# Mutating a nanobody against a DUF2703 protein

The target is a DUF2703 domain-containing protein from Chloroflexota.

Target sequence: MEKIQFLFIEECPSTEQTWNDLLDCLNILGITIQPERIAIQDDFEAEFHCFQGSPSIKVDGVDLWKRDQAEFHMGYRSYTTPDGLSDRPTQEMLTDQLKLHL

Starting nanobody, numbered sequentially along the chain: QVQLQESGGGLVQAGGSLRLSCAASEHTPSIEIMGWFRQAPGKEREFVAAIRLDSDRTYYADSVKGRFTISRDNAKRTQYLQMSSLKPEDTAVYYCAATTPSGSGRRAESWDYWGQGTQVTVSS

Here is the predicted structure of the unmutated complex.
Amino acid sequence: MEKIQFLFIEECPSTEQTWNDLLDCLNILGITIQPERIAIQDDFEAEFHCFQGSPSIKVDGVDLWKRDQAEFHMGYRSYTTPDGLSDRPTQEMLTDQLKLHL
Amino acid sequence: QVQLQESGGGLVQAGGSLRLSCAASEHTPSIEIMGWFRQAPGKEREFVAAIRLDSDRTYYADSVKGRFTISRDNAKRTQYLQMSSLKPEDTAVYYCAATTPSGSGRRAESWDYWGQGTQVTVSS
Repeated sequence: MEKIQFLFIEECPSTEQTWNDLLDCLNILGITIQPERIAIQDDFEAEFHCFQGSPSIKVDGVDLWKRDQAEFHMGYRSYTTPDGLSDRPTQEMLTDQLKLHL
Repeated sequence: QVQLQESGGGLVQAGGSLRLSCAASEHTPSIEIMGWFRQAPGKEREFVAAIRLDSDRTYYADSVKGRFTISRDNAKRTQYLQMSSLKPEDTAVYYCAATTPSGSGRRAESWDYWGQGTQVTVSS
């Protein structure tokens, strides 16, 4: 694990909670890599980053919940959680995904 | 260290075509995107085109869309910019660039490796 990127849209209401959850997960796991915040501002930036919707987390260039997509756009994504569909992953989901990269 | 070298620039009349080439000195698996920027006198360096090496997906600035085509030949570690329907406002130094995506793709500061540039001059 060399690079962690947090991709978001500035208007996304889930941005700060997901960011804080990411920081907490990294601390709990003893991961010292500083994640990069990347604001996606238009469809060009979405394509440049292969952005799958706000919020997203990439480790070593790969989205933690990668889906096959032919096109990339500004937008939000949904996460399937134990409590149903959500606009962000739970902290437990995030911790579980980060562990796969240890 | 990757070194990028452009070729193919020159003088062409408006409506004409040119093909730029950019060769990389070595294969670098960490590079994910190659592209082109250009700089006209007195202006900032602006994004022109990019190609993702993992998929050959392409992206273009609005000012060149439909006229310019980026492509690559992985076996030769070379990318190409085919420029058609050239206009005097396309006159600039064209720079080859390469990077792993970080920050904004339109900003030259987000790109890690650069060529020396090749002059393209489009006369009326």

All structures and outcomes here are computed predictions that no experiment has verified.

## 1. Positions 102 and 106

In the binder's CDR3 loop, S102 hydrogen-bonds to target E36, while R106 forms salt bridges with target D42 and E45 and rests against F44. Does mutating S to R at position 102 and R to Y at position 106 weaken or strengthen predicted binding?

It strengthens predicted binding, so this variant becomes the template, the design that further mutations are made on. Binder Y106 lies against target D42, F44 and E45 and hydrogen-bonds to D42, while binder R102 only grazes the surface. Binder A50 also gains contact with target F44, and binder R57 a salt bridge with target E71. The tyrosine plausibly suits this part aromatic, part acidic patch, though either mutation could be responsible.

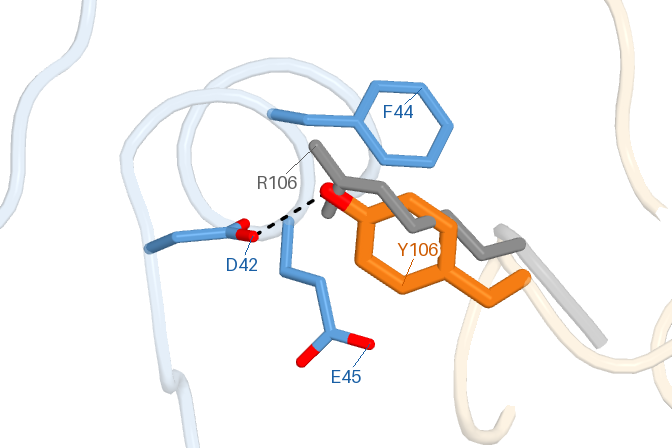
R to Y at position 106, with the old side chain in gray, the new one in orange, and target D42, F44 and E45 in blue. Here and below, any dashes link polar atoms that lie close in one sampled model; the text goes by what most predictions agree on, which may be fewer bonds.

## 2. Positions 33 and 59

Binder I33 touches target F48, and binder Y59 lies against target F44 and E47, hydrogen-bonding to the latter. Would I to K at position 33 and Y to Q at position 59 be expected to raise or lower binding?

Lower it sharply, most likely. No reliable complex emerges. Both mutations put polar groups beside the target's phenylalanines, which probably prefer nonpolar neighbors.

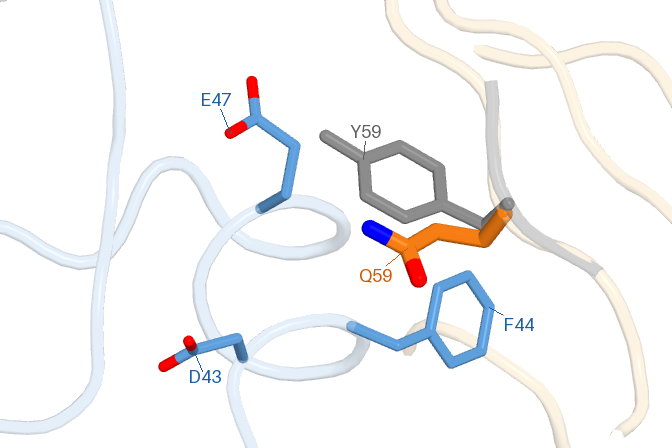
Y to Q at position 59, with target D43, F44 and E47.

## 3. Positions 59 and 103

Binder Y59 sits on target F44 and E47, and the backbone of binder G103 hydrogen-bonds to target E36 and H49. If the template acquires Y to F at position 59 and G to M at position 103, which way does modelled binding move?

Far downward, most likely, and the binder's placement becomes uncertain. Phenylalanine keeps the ring, so the likelier culprit is methionine, which adds bulk where the loop's backbone meets the target.

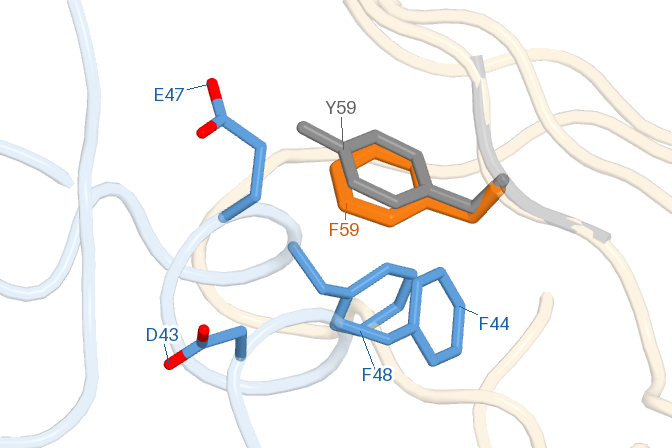
Y to F at position 59, with target D43, F44, E47 and F48.

## 4. Positions 105 and 106

Binder G105 skims target F44, E45 and F48, and binder Y106 covers target D42, F44 and E45. Is weaker binding predicted for G to I at position 105 and Y to H at position 106?

Yes, much weaker binding is predicted, with no dependable docking. Isoleucine may crowd the target's helix, and histidine may cover it less well than tyrosine.

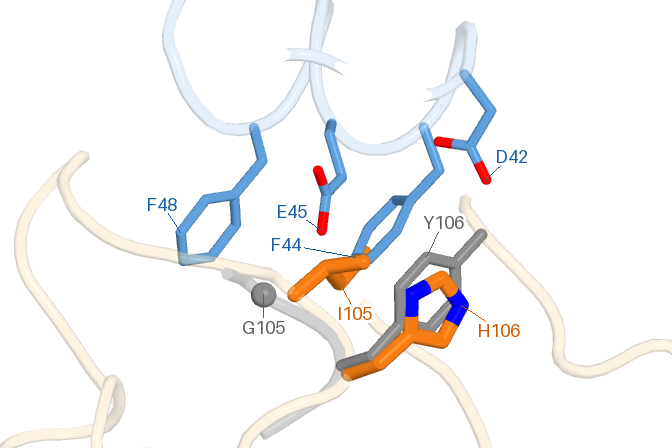
G to I at position 105 and Y to H at position 106, with target D42, F44, E45 and F48.

## 5. Positions 99 and 106

Binder T99 rests on target F48, and binder Y106 hydrogen-bonds to target D42. Do T to K at position 99 and Y to L at position 106 weaken or strengthen predicted binding?

They greatly weaken predicted binding. The binder docks differently, with its L106 against target F44, E47 and F48 and its K99 just brushing target F44. Losing the D42 bond or putting a charge beside F48 could each unsettle the earlier arrangement.

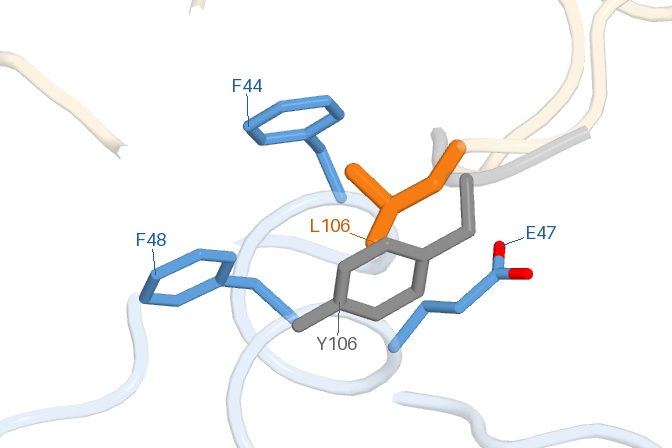
Y to L at position 106, with target F44, E47 and F48.

## 6. Positions 103 and 106

Binder G103 hydrogen-bonds to target E36 and H49, and binder Y106 to target D42. Would G to S at position 103 and Y to E at position 106 raise or lower predicted binding?

The prediction is a steep drop, with no clear binding mode. Glutamate is probably repelled by target D42 and E45, and even serine may be too large to replace the glycine.

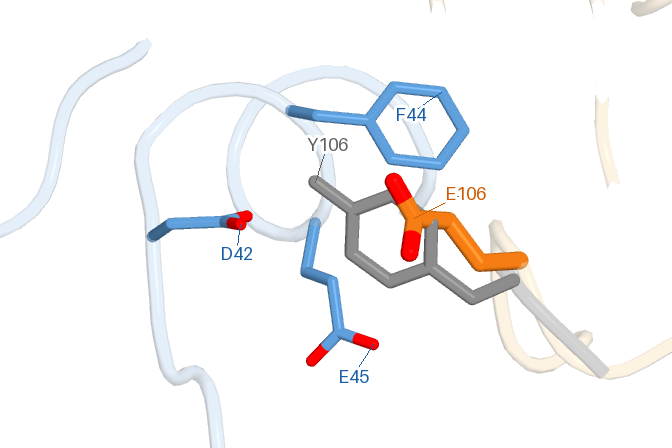
Y to E at position 106, with target D42, F44 and E45.

## 7. Positions 52 and 100

Binder R52 hydrogen-bonds to the backbone of target E47 and F48, while binder T100 grazes target K3. Where would computed binding go with R to I at position 52 and T to D at position 100?

Far downward, most likely. Binder I52 touches target E47, binder D100 hardly reaches target K3, and binder R57 loses its salt bridge with target E71. An isoleucine side chain cannot hydrogen-bond, which may explain much of the loss.

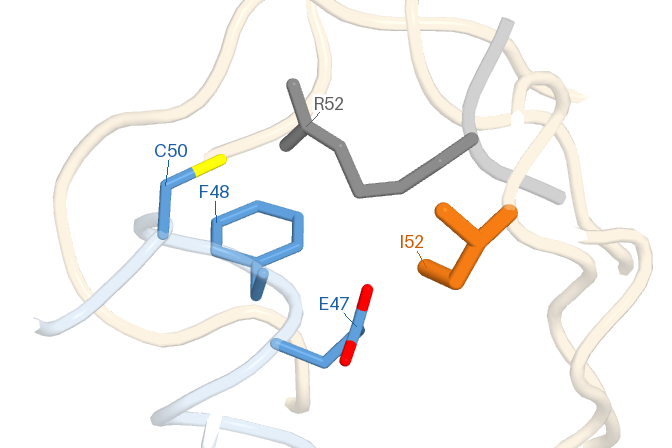
R to I at position 52, with target E47, F48 and C50.

## 8. Positions 102 and 106

Binder R102 lightly brushes target Q5, E36, F48 and H49, and binder Y106 covers target D42, F44 and E45. Are R to T at position 102 and Y to R at position 106 predicted to give weaker binding?

Yes, weaker binding is expected. Binder T102 hydrogen-bonds to target E36, and binder R106 regains its salt bridges with target D42 and E45, much as in the starting design. However, binder A50 no longer rests on target F44, nor binder R57 on target E71. Close fit may matter more here than pairing charges.

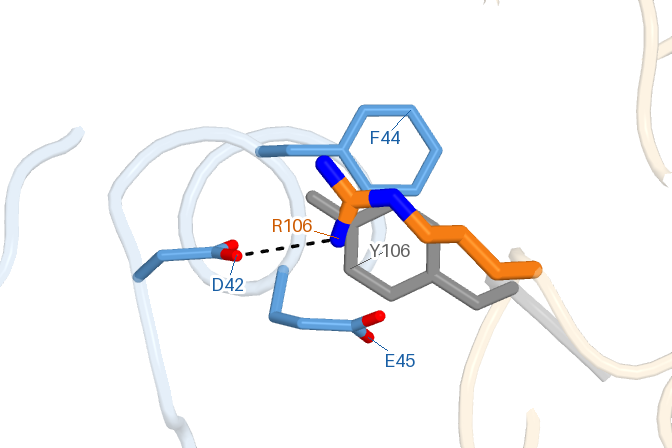
Y to R at position 106, with target D42, F44 and E45.

## 9. Positions 55 and 106

Binder S55 just reaches target E47, and binder Y106 hydrogen-bonds to target D42. Do S to V at position 55 and Y to F at position 106 weaken or strengthen modelled binding?

They weaken modelled binding severely, leaving no trustworthy complex. Phenylalanine lacks only tyrosine's hydroxyl, which suggests that the D42 bond matters, though the valine could also be at fault.

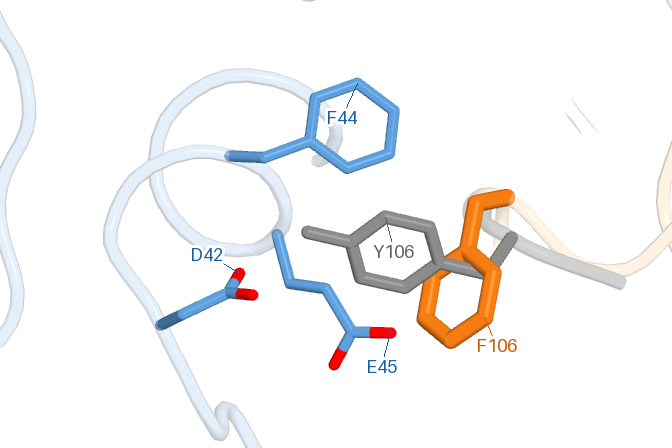
Y to F at position 106, with target D42, F44 and E45.

## 10. Positions 33 and 100

Binder I33 leans on target F48, and binder T100 makes slight contact with target K3. Would I to F at position 33 and T to D at position 100 raise or lower predicted binding?

Lower it, most likely. Binder F33 reaches target E47 and F48, and salt bridges join binder D100 to target K3 and binder R52 to target E47. But R52 loses its hydrogen bond to target F48, and binder P101 leaves target H49. With both gains and losses, the contacts offer no clear explanation.

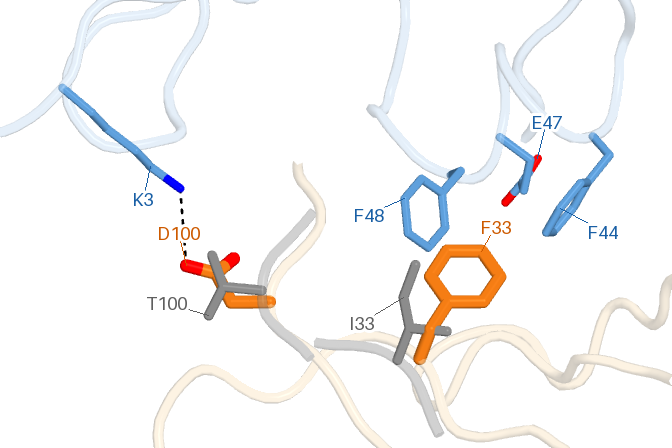
I to F at position 33 and T to D at position 100, with target K3, F44, E47 and F48.

## 11. Positions 54 and 106

Binder D54 has no consistent partner, whereas binder Y106 lies across target D42, F44 and E45. If the template takes D to S at position 54 and Y to P at position 106, which way is binding expected to move?

Steeply down, in the prediction, and no convincing docking remains. Proline removes the aromatic ring and constrains the backbone, so it may reshape CDR3.

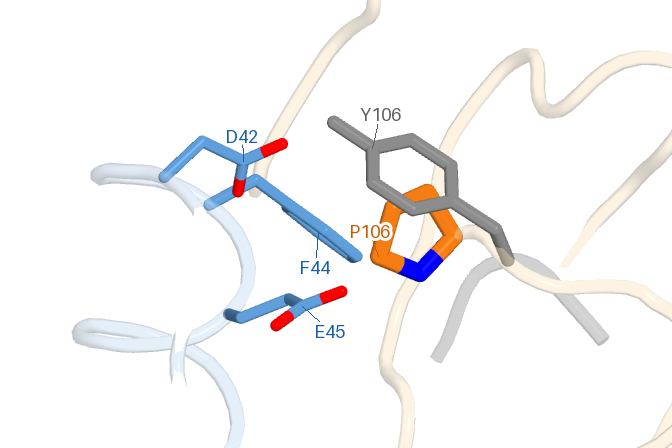
Y to P at position 106, with target D42, F44 and E45.

## 12. Positions 57 and 106

Binder R57 forms salt bridges with target E47 and E71, and binder Y106 hydrogen-bonds to target D42. Is weaker binding expected from R to I at position 57 and Y to L at position 106?

Yes, far weaker binding is predicted. The binder shifts, leaving its I57 without a steady contact and its L106 on target F44, E47 and F48. Two nonpolar side chains presumably cannot replace the polar links that help orient it.

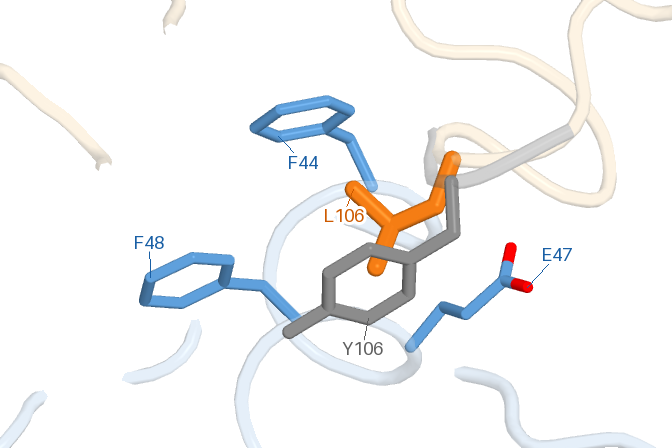
Y to L at position 106, with target F44, E47 and F48.

## 13. Positions 52 and 106

Binder R52 holds the backbone of target E47 and F48, and binder Y106 covers target D42, F44 and E45. Do R to T at position 52 and Y to I at position 106 weaken or strengthen predicted binding?

They weaken predicted binding greatly, and the binder cannot be placed reliably. Threonine may be too short to reach that backbone, and isoleucine offers neither ring nor hydroxyl.

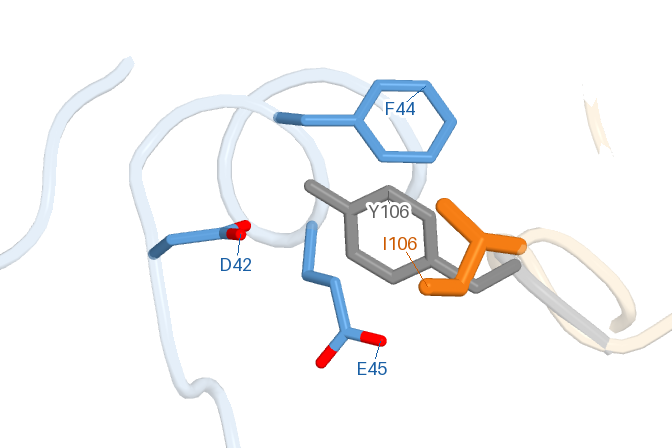
Y to I at position 106, with target D42, F44 and E45.

## 14. Positions 104 and 106

Binder S104 and Y106 hydrogen-bond to target E45 and D42, respectively. Would S to G at position 104 and Y to Q at position 106 be expected to raise or lower binding?

Lower it a great deal, most likely. In a different docking, binder G104 skims target F44 and E47, and binder Q106 hydrogen-bonds to the backbone of target F48. Losing both links to the acidic patch may let the loop slip.

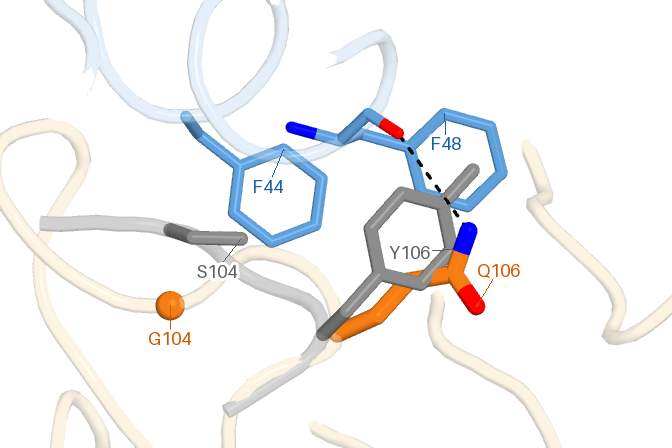
S to G at position 104 and Y to Q at position 106, with target F44 and F48.

## 15. Positions 103 and 104

Binder G103 hydrogen-bonds to target E36 and H49, and binder S104 to target E45. Given G to S at position 103 and S to Y at position 104, where does modelled binding go?

Far downward, most likely, with no well-defined complex. Both side chains grow, probably beyond the room available at this closely fitted turn.

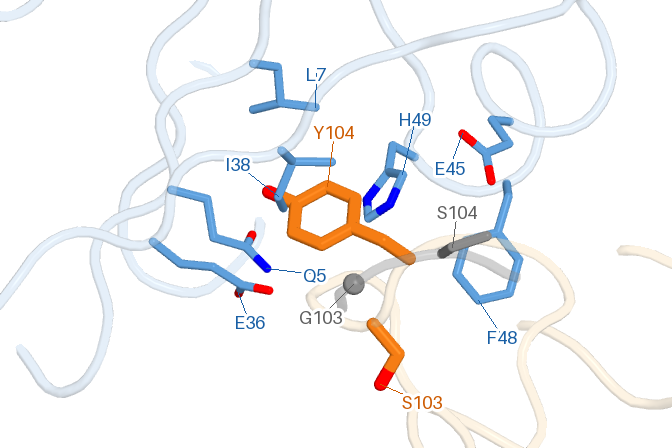
G to S at position 103 and S to Y at position 104, with target residues including E36, E45, F48 and H49.

## 16. Positions 59 and 105

Binder Y59 rests on target F44 and E47, while binder G105 skims target F44, E45 and F48. Is weaker binding predicted for Y to T at position 59 and G to R at position 105?

Yes, much weaker binding is expected. The binder repositions, with its T59 on target F44 and F48 and its R105 in a salt bridge with target E47. That bridge apparently cannot offset the lost ring or the added bulk.

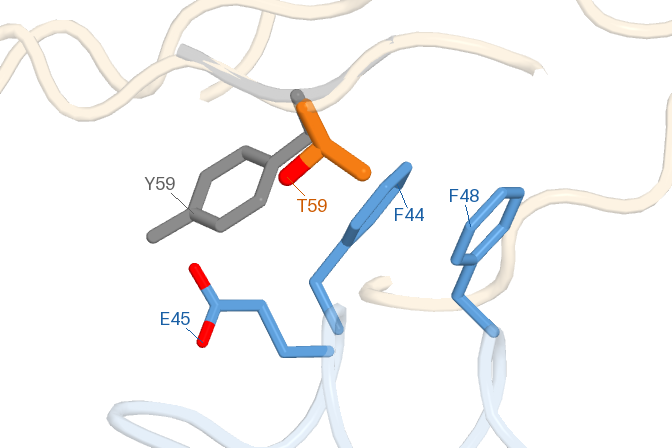
Y to T at position 59, with target F44, E45 and F48.

## 17. Positions 52 and 59

Binder R52 hydrogen-bonds to the backbone of target E47 and F48. Binder Y59 touches target F44 and E47 and hydrogen-bonds to the latter. Do R to H at position 52 and Y to F at position 59 weaken or strengthen predicted binding?

They strengthen predicted binding, and this variant becomes the template. Binder H52 hydrogen-bonds to both the backbone and side chain of target E47, and binder F59 nestles against target F44, E47 and F48. Binder R57 trades target E71 for F72, and binder A50 leaves target F44. Histidine may take over the lost hydroxyl's job while phenylalanine joins the aromatic cluster, but their contributions cannot be separated.

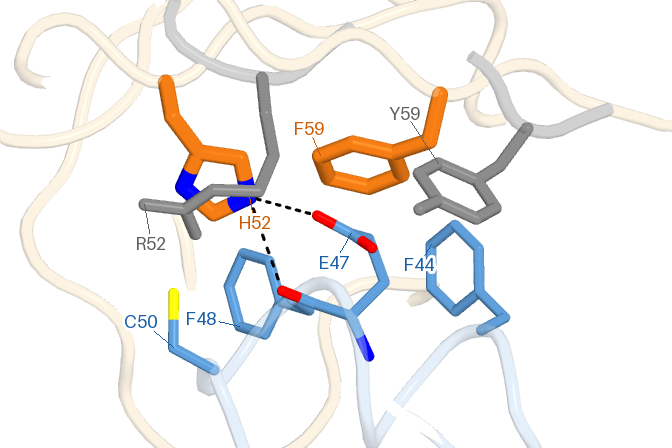
R to H at position 52 and Y to F at position 59, with target F44, E47, F48 and C50.

## 18. Positions 57 and 103

Binder R57 now forms a salt bridge with target E47, hydrogen-bonds to the backbone of target A70 and touches target F72. Binder G103 still holds target E36 and H49. Would R to Y at position 57 and G to A at position 103 raise or lower predicted binding?

Lower it sharply, most likely. Binder Y57 touches target E47 and F72, with a hydrogen bond replacing the salt bridge, and binder A103 only grazes target E36 and H49. Despite new contacts from binder E32 and H52, binder H52, G105 and Y106 each lose a hydrogen bond, to target E47, E45 and D42 respectively. Even a methyl group may displace CDR3, though the lost charge could matter too.

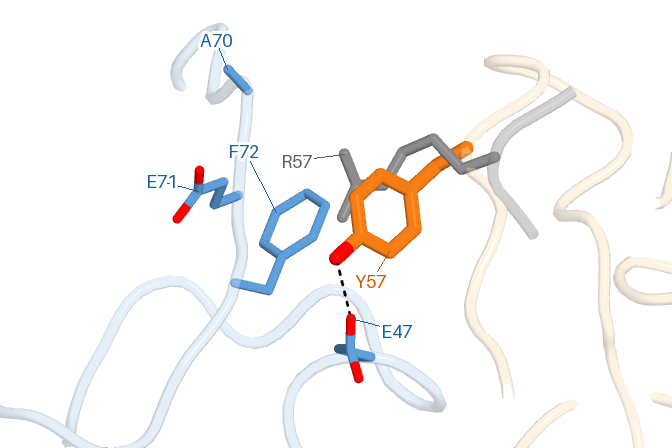
R to Y at position 57, with target E47, A70, E71 and F72.

## 19. Positions 105 and 106

The backbone of binder G105 hydrogen-bonds to target E45, and binder Y106 covers target D42, F44 and E45. If the template acquires G to R at position 105 and Y to V at position 106, which way does computed binding move?

Far downward, most likely, and the docking is unresolved. Arginine may not fit where glycine sits, and valine is probably too small to stand in for tyrosine.

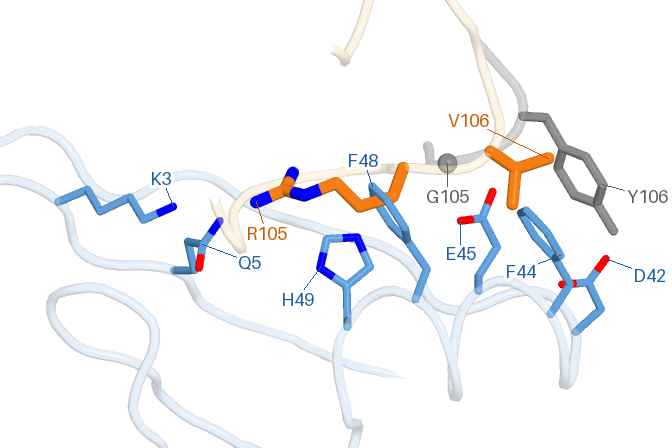
G to R at position 105 and Y to V at position 106, with target residues including D42, F44, E45 and F48.

## What this target wants from a binder

The best design is variant 17, which is predicted to bind far better than the starting nanobody. It carries R to H at position 52, Y to F at position 59, S to R at position 102 and R to Y at position 106.

Final sequence: QVQLQESGGGLVQAGGSLRLSCAASEHTPSIEIMGWFRQAPGKEREFVAAIHLDSDRTFYADSVKGRFTISRDNAKRTQYLQMSSLKPEDTAVYYCAATTPRGSGYRAESWDYWGQGTQVTVSS

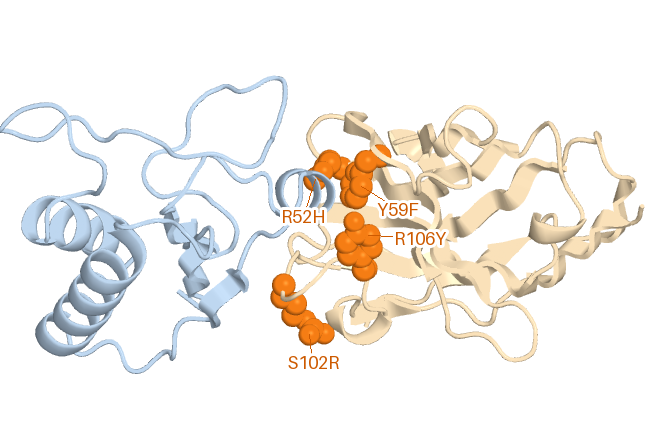
The whole final complex, with the target in pale blue, the binder in pale orange and the side chains that differ from the start as orange spheres.

The confidently modelled interface centers on a target helix, where F44 and F48 sit among the acidic D42, E45 and E47. The predictions favor covering those two rings with mostly nonpolar side chains: binder F47, F59 and Y106 on target F44, and binder I33, F59, T99, P101 and W111 on target F48.

Around that core, they favor well-placed polar groups. Tyrosine at binder position 106 combines a ring with a hydrogen bond to target D42. Position 52 suits a side chain that can hydrogen-bond to target E47, with histidine alongside F59 faring best, and arginine at position 57 pairs with the same glutamate. The small binder residues G103, S104 and G105 let CDR3 approach closely enough to hydrogen-bond to target E36, H49 and E45.

The predictions disfavor enlarging binder positions 103 to 105, removing the ring at 59, replacing the tyrosine at 106, and putting aliphatic side chains at 52 or 57. Added salt bridges are no guarantee of better predicted binding. Because every variant carries two mutations, these preferences for individual positions remain inferences.